# A nanobody against a bacterial plasmid stabilization protein

The target was a bacterial plasmid stabilization protein, or possibly one domain of it. Its site comprised the N-terminal strand and the helices that follow, where hydrophobic side chains lie among many lysines.

Target sequence: MKLLYGKRFSKDLDAIRHEAKVKKHLLELIEQIKKTDSVANLKGVRKIEGYQNYFRIKVGNYRLGIKLTKKKIELIRFLHRKEIYRRFP

Starting nanobody sequence: EVQLVESGGGLVQPGGSLRLSCAASGFSVDFSTMSWVRQAPGKGLEWIGRINFDGDTYYNPSLKSLVTISRDNSKNTLYLQMNSLRAEDTATYYCAKLDYYDSEVIDAIPSIEYWGQGTTVTVSS

Folding the sequences together gives this model.
């Protein structure tokens, strides 16, 4: 899968820059995303109700918010589980 | 506030080596996609390479055997190692931060959000 890294995603990473363990788990997930043919095959994936092509993926207490398109996966947000449904999409 | 300050430029003889530094503040180099770009006198911008937030590196094919990008997260600093320097490597070298990039676009100069002030390298006898 081809990746697009969004501006808000980058800002979310800046905000948690001290969370080394969370970074490690996120990087492991990103490697899995690069290798998969379908995001639906990944653990912890859920569709965002009410939005077309929007999903979130569990990373410990964090959630990776994505938009799936024909050619690409857009990484949009990386937020704590308490924040993701309020602030994403 | 994002700030990027390059250092380590100067005069170097042909065939020499030089390591440039980019001290970053306001964000973590370890969680960021960053680039080195240069501009020779009277020329346009030339992309040197990129290090992604995941640590993968990509280089301008014409330079890849001569340059290495690395980072030191404890110092929040990005580096550019340059070897076998030639007169045509004389340029101002810029450190840059990208908040957005497409993995299919190798040269992402138009997407650069933040630029350093630059450090000048002169390769001359």
């Amino acid at each position: 899968m081809k990746l697009l890294y969004g501006k808000r995603f980058s800002k979310d990473l800046d905000a948690i820059r001290h969370e080394a363990k969370v970074k490690k788990h996120l990087l492991e997930l990103i490697e899995q995303i690069k290798k998969t043919d379908s995001v639906a095959n990944l653990k912890g994936v859920r569709k965002i109700e009410g939005y077309q092509n929007y999903f979130r993926i569990k990373v410990g207490n964090y959630r990776l918010g994505i938009k799936l398109t024909k050619k690409k996966i857009e990484l949009i947000r990386f937020l704590h589980r308490k924040e993701i449904y309020r602030r994403f999409p | 506030e994002v700030q990027l300050v390059e250092s380590g430029g100067g005069l170097v003889q042909p065939g020499g080596s030089l390591r440039l530094s980019c001290a970053a503040s306001g964000f973590s180099v370890d969680f960021s996609t960053m680039s080195w770009v240069r501009q020779a006198p009277g020329k346009g911008l030339e992309w040197i390479g990129r290090i992604n937030f995941d640590g993968d590196t990509y280089y301008n094919p014409s330079l890849k055997s001569l340059v290495t990008i690395s980072r030191d997260n404890s110092k929040n600093t990005l580096y550019l190692q340059m070897n076998s320097l030639r007169a045509e490597d004389t340029a101002t070298y810029y450190c840059a931060k990208l908040d957005y990039y497409d993995s299919e676009v190798i040269d992402a100069i138009p997407s650069i959000e933040y630029w350093g002030q630059g450090t000048t390298v002169t390769v001359s006898s």

Every verdict on binding came from evaluating a predicted complex, so structures and outcomes alike were computed, not measured. Numbering is sequential along each chain rather than by an antibody scheme, and residues belong to the binder unless marked as the target's. A script made each candidate by mutating the running best, initially the starting nanobody, which could not be placed reliably on the target.

## The three CDRs across the site

With Glu104→Asp in place, the binder appeared to roughly match the running best in predicted affinity. The shorter CDR3 acid lay against target Lys2 and formed salt bridges with target Lys2 and Lys72. These plausible pairings brought no clear advantage, and the starting design stayed.

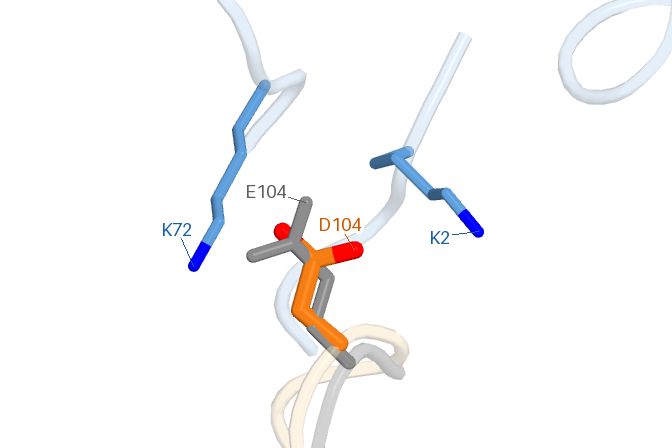
Glu104→Asp beside target Lys2 and Lys72, with the old side chain gray, the new one orange and target residues blue. In every panel, a dashed line is a polar contact in that particular model; only those that persist from model to model count as bonds in the text.

The Gly26→Ile/Tyr114→Arg candidate gave a predicted affinity gain and became the running best. There was now a defined pose, in which Ile26 of CDR1 made a backbone hydrogen bond to target Arg17, while Arg114 of CDR3 sat near the like charge of target Lys11. Replacing glycine may have steadied CDR1, but neither mutation could be credited separately.

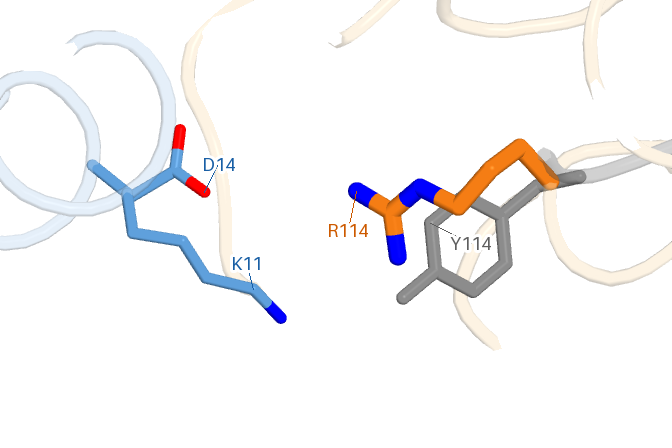
Tyr114→Arg with target Lys11 and Asp14.

Predicted binding under Phe53→Asp/Glu104→Gln was severely impaired. Phe53 in CDR2 had nestled among target Tyr5, Phe9, Leu27 and Ile30, and Glu104 had rested on target Lys2; the candidate had no dependable pose. Burying a carboxylate in that hydrophobic patch would be costly, although neutralizing position 104 may also have mattered.

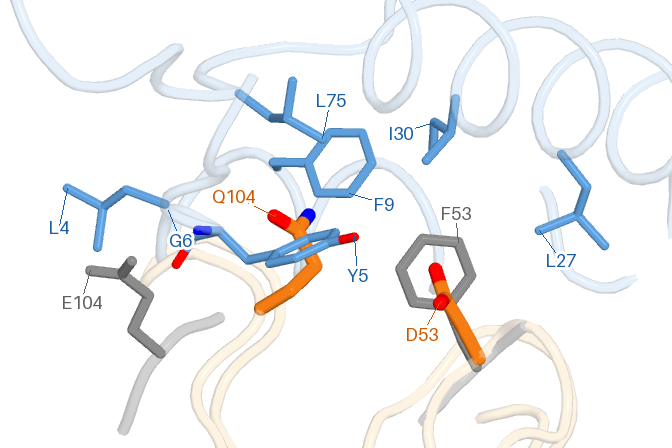
Phe53→Asp/Glu104→Gln laid onto the earlier pose, with target Tyr5, Phe9, Leu27 and Ile30.

The modelled effect of Asp30→Tyr/Phe31→Met on binding was positive, and both CDR1 mutations were carried forward. Position 30 kept its backbone hydrogen bond to target Lys23 but traded a salt bridge for packing against that lysine. Met31 touched the same target residues as the phenylalanine: Leu13, Ile16, Arg17 and Lys23. Ser28 and Phe53 gained backbone hydrogen bonds to target Asp14 and Lys23, respectively, so the pair may have seated the loops better, despite some contacts lost elsewhere.

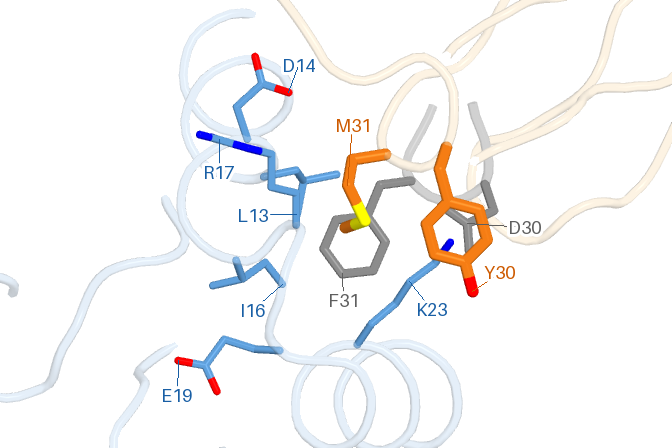
Asp30→Tyr/Phe31→Met with target Leu13, Ile16, Arg17 and Lys23.

## CDR3 along the N-terminal segment

Carrying Phe27→Leu/Asp99→Asn, the binder was expected to attach less firmly. Position 27 in CDR1 only grazed target Asp14 before and after, and Asn99 in CDR3 retained the contact with target Lys7 and the backbone hydrogen bond to target Ser10. The contacts did not explain the loss, though removing an acid near a lysine might have contributed.

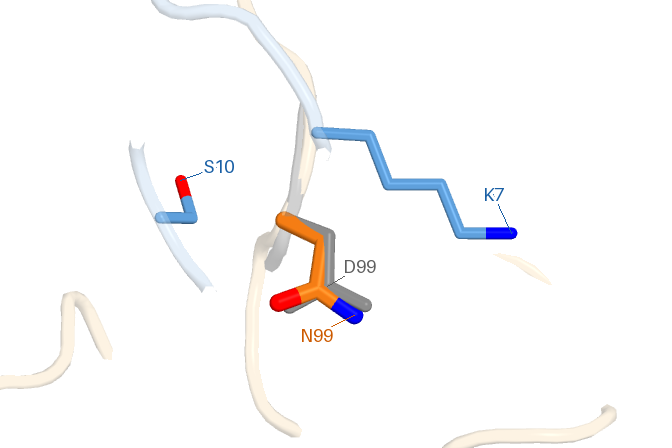
Asp99→Asn with target Lys7 and Ser10.

Computed affinity after Tyr100→Arg/Tyr101→Arg stood far below that of the running best. Tyr100 had covered target Leu4 and Gly6, while Tyr101 lay on target Tyr5 and paired with its backbone. No convincing pose remained, perhaps because aromatic packing had given way to positive charges facing an already basic surface.

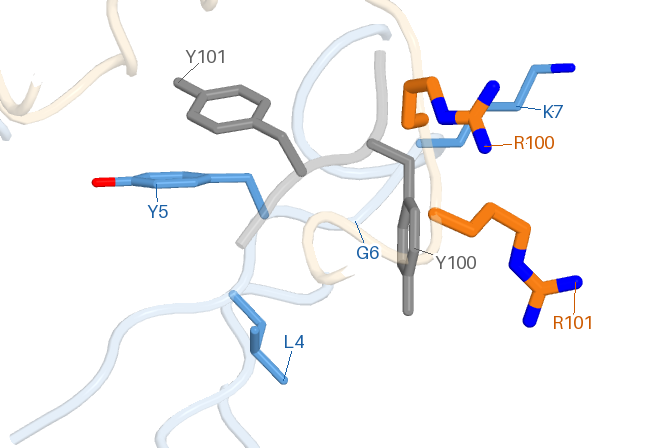
Tyr100→Arg/Tyr101→Arg with target Leu4, Tyr5, Gly6 and Lys7.

With Tyr101→Trp/Glu104→Lys in place, the binder was predicted to fall far short of the running best. Trp101 kept the packing and backbone pairing with target Tyr5 and also reached target Leu3, but position 104 let go of target Lys2. Repulsion between lysines was a reasonable suspect, though the bulkier ring could not be excluded.

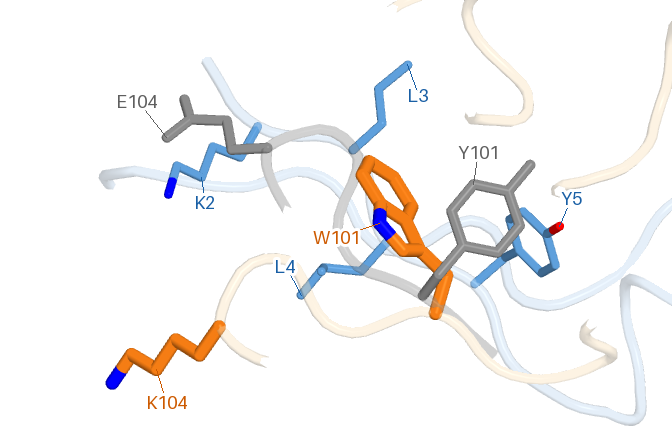
Tyr101→Trp/Glu104→Lys with target Lys2, Leu3, Leu4 and Tyr5.

The Asp102→Ser candidate brought a gain in predicted affinity and took over as the running best. Aspartate had merely brushed target Leu3 and Leu4, and serine touched the strand just as lightly. The larger changes lay elsewhere: Met31 moved from target Ile16 and Arg17 to target Leu26 and Leu27, Thr33 gained a hydrogen bond to target Tyr5, and Ser28 lost its bond to target Asp14. A small neutral residue in CDR3 may have let the whole binder settle differently.

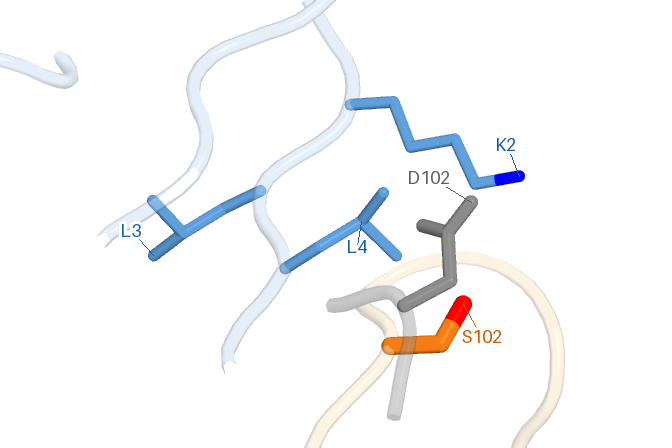
Asp102→Ser with target Lys2, Leu3 and Leu4.

## The hydrophobic patch and the charged rim

Under Phe53→Trp, modelled binding was impaired. Phenylalanine had bridged strand and helix through target Leu3, Tyr5, Leu27 and Ile30. Tryptophan left the strand and added target Phe9, Leu13, Lys23 and Leu26, while Met31 returned to its earlier partners and Thr33 lost its hydrogen bond. The larger ring seemed to fit only at its neighbours' expense.

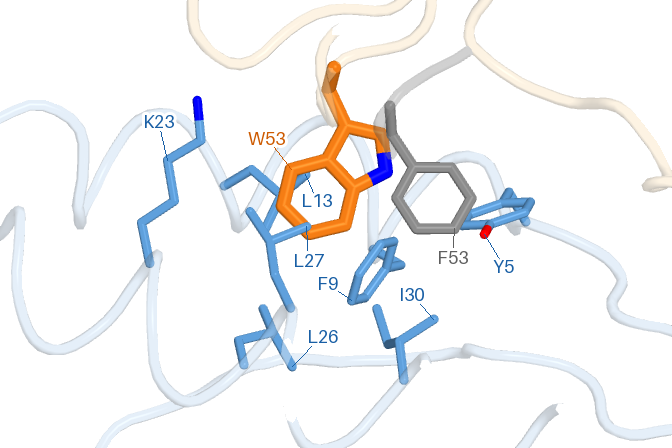
Phe53→Trp with target Tyr5, Phe9, Leu13, Leu26, Leu27 and Ile30.

The effect of Glu104→Asp on predicted binding, in this newer background, was strongly negative. Asp104 stayed against target Lys2 and added a salt bridge, but Thr33 lost its bond to target Tyr5, Phe53 left target Leu3, and Asp99 no longer leaned on target Lys7. The shorter side chain may have pulled the binder out of position, a cost that would not have shown when there was no settled pose to disturb.

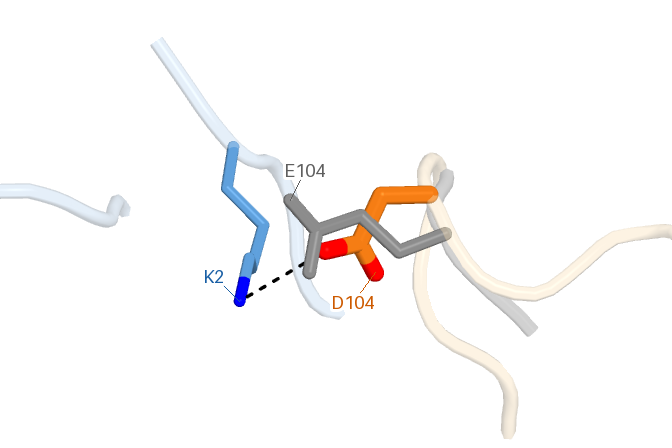
Glu104→Asp with target Lys2.

Carrying Ile26→Gly/Ile106→Pro, the binder was predicted to hold less firmly. Ile26 had only skimmed target Arg17, Gly26 skimmed target Asp14, and position 106 in CDR3 had no lasting contact either way. Yet Met31 slipped off target Leu26 and Leu27, suggesting an indirect effect, since both glycine and proline alter the shapes a loop can adopt.

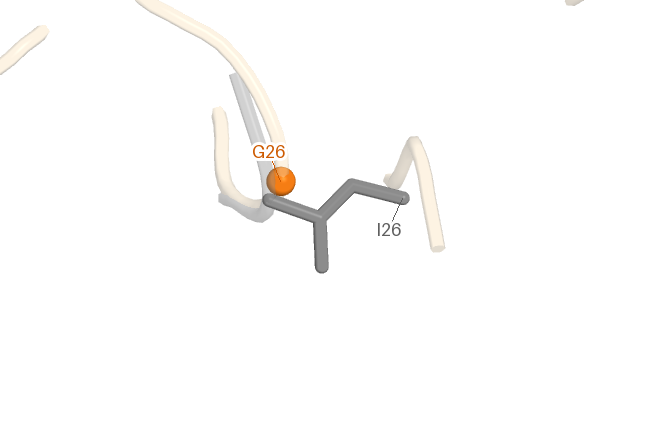
Ile26→Gly with the old binder laid onto the new pose and no target residue near enough to draw.

Expected affinity after Ser28→Ala/Asp54→Tyr fell far below that of the running best. Ser28 in CDR1 had touched target Arg17, and Asp54 in CDR2 had formed a salt bridge with target Lys34, despite nearby target Glu31. The candidate could not be placed with confidence. An earlier improvement had survived losing that bridge, so tyrosine's bulk or the missing serine hydroxyl may have mattered more.

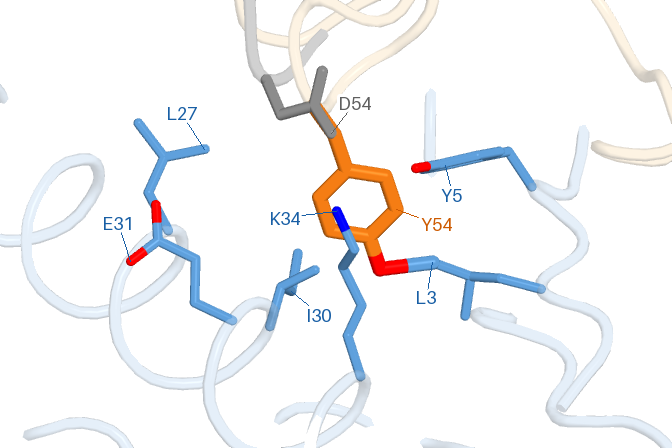
Asp54→Tyr with target Leu27, Ile30, Glu31 and Lys34.

With Tyr58→Lys/Glu104→Asp in place, the modelled binder underperformed the running best by a wide margin. Neither residue at CDR2 position 58 steadily touched the target. Asp104 again added a salt bridge to target Lys2, while Met31 left target Leu26 and Leu27 and Thr33 lost its hydrogen bond. Aspartate alone had already produced a large loss, so little could be inferred about Lys58.

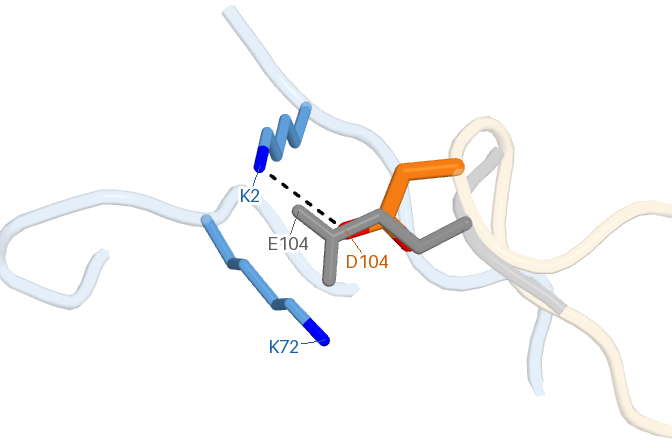
Glu104→Asp with target Lys2 and Lys72.

## The strand edge and the helical face

The Ser28→Glu/Tyr101→Glu candidate showed a large loss of predicted affinity. Position 28 exchanged its contact with target Arg17 for a salt bridge to target Lys23. Glu101 still touched target Tyr5 but lacked the tyrosine's backbone pairing and its contact with target Leu3. The new charge pair apparently could not offset a loosened grip on the strand.

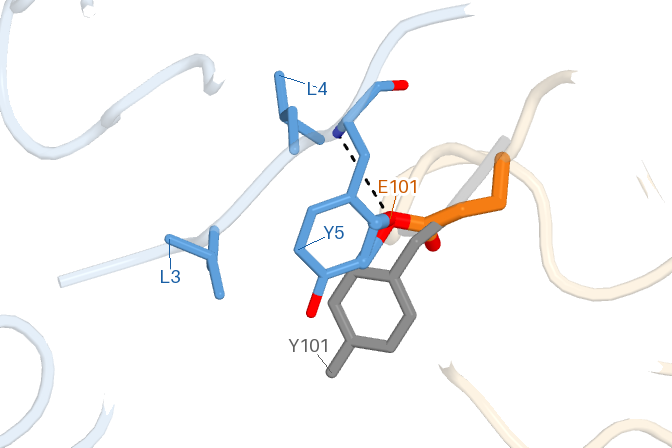
Tyr101→Glu with target Leu3, Leu4 and Tyr5.

Binding under Met31→Thr/Asp99→Tyr was computed to be weaker. Thr31 gave up methionine's contacts with target Lys23, Leu26 and Leu27, lying instead against target Leu13 and Arg17 and hydrogen bonding to that leucine's backbone. Tyr99 kept the backbone pairing with target Lys7 and reached target Lys11. Either the shorter side chain at 31 or the lost charge at 99 could have been responsible.

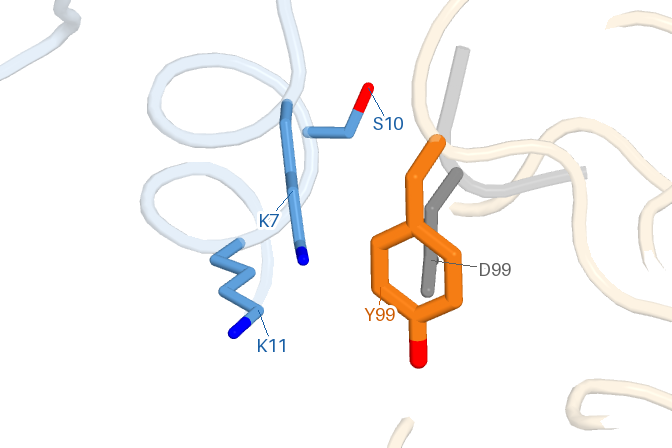
Asp99→Tyr with target Lys7, Ser10 and Lys11.

The predicted effect of Ser102→Asp/Ile106→Glu on binding was sharply negative. Where serine had hardly touched the strand, Asp102 formed a salt bridge with target Lys2; position 106 still had no steady partner. Meanwhile Tyr30 lost target Lys23 and Phe53 lost target Leu3. This agreed with the earlier preference for serine, although Glu106 may have added to the damage.

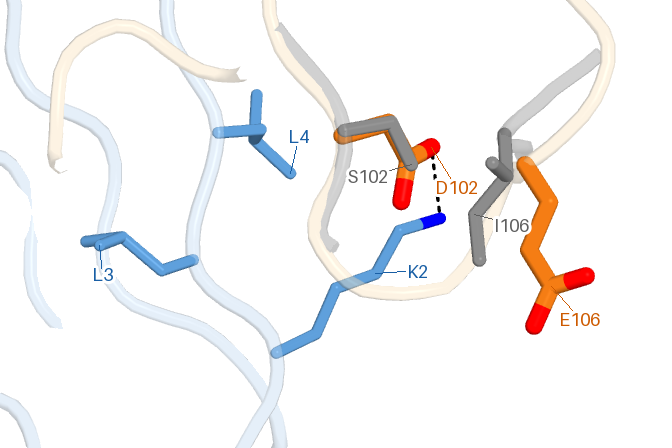
Ser102→Asp/Ile106→Glu with target Lys2, Leu3 and Leu4.

Carrying Tyr30→Phe/Phe53→Thr, the binder was expected to attach far less firmly. Tyr30 had held target Lys23 and Phe53 had filled the hydrophobic patch, but no reliable pose survived. Threonine's inability to replace a ring seemed a likelier cause than the missing hydroxyl at 30, though the two were not separated.

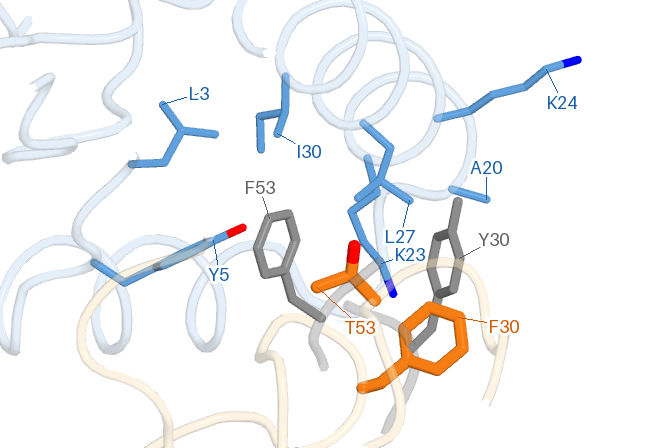
Tyr30→Phe/Phe53→Thr with target Leu3, Tyr5, Lys23, Leu27 and Ile30.

## The whole interface

The best design overall carried Gly26→Ile/Asp30→Tyr/Phe31→Met/Asp102→Ser/Tyr114→Arg. Its predicted binding was far better than the starting nanobody's, with moderate confidence in the modelled interface.

Final sequence: EVQLVESGGGLVQPGGSLRLSCAASIFSVYMSTMSWVRQAPGKGLEWIGRINFDGDTYYNPSLKSLVTISRDNSKNTLYLQMNSLRAEDTATYYCAKLDYYSSEVIDAIPSIERWGQGTTVTVSS

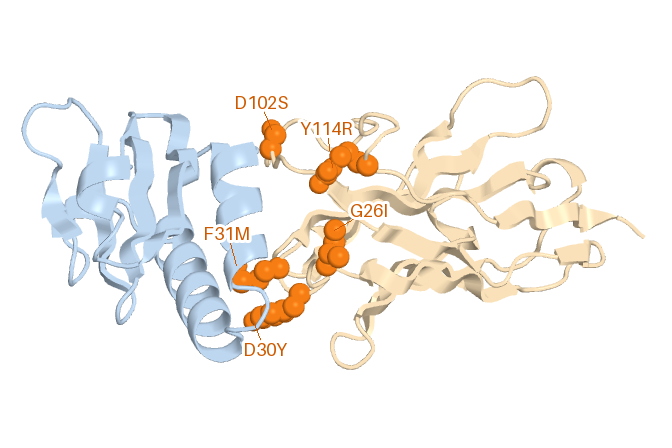
The final complex, with the target pale blue, the binder pale orange and side chains that differ from the start as orange spheres.

The predictions favored a binder that held strand and helices together. Phe53 spanned target Leu3, Tyr5, Leu27 and Ile30, and every candidate replacing it with something larger, smaller or charged fared worse. In CDR3, Asp99, Tyr101 and Ser103 paired backbone to backbone with target Lys7, Tyr5 and Leu3, respectively. That loop did best with an acid at 99, tyrosine at 101, a small neutral serine at 102, and glutamate's full reach from 104 to target Lys2.

On the helical face, the predictions favored Tyr30 and Met31 as a pair, an aromatic ring and a flexible hydrophobic chain covering target Lys23, Leu26 and Leu27. Polar support ran from Thr33 to target Tyr5, Asp54 to target Lys34, and Lys97 to target Asp14. Candidates placing positive charges along the target's strand, or new acids at 53, 101 or 102, were disfavored, though most carried a second mutation. Despite all the target's lysines, an added salt bridge repeatedly failed to improve predicted binding when packing and hydrogen bonds were lost elsewhere.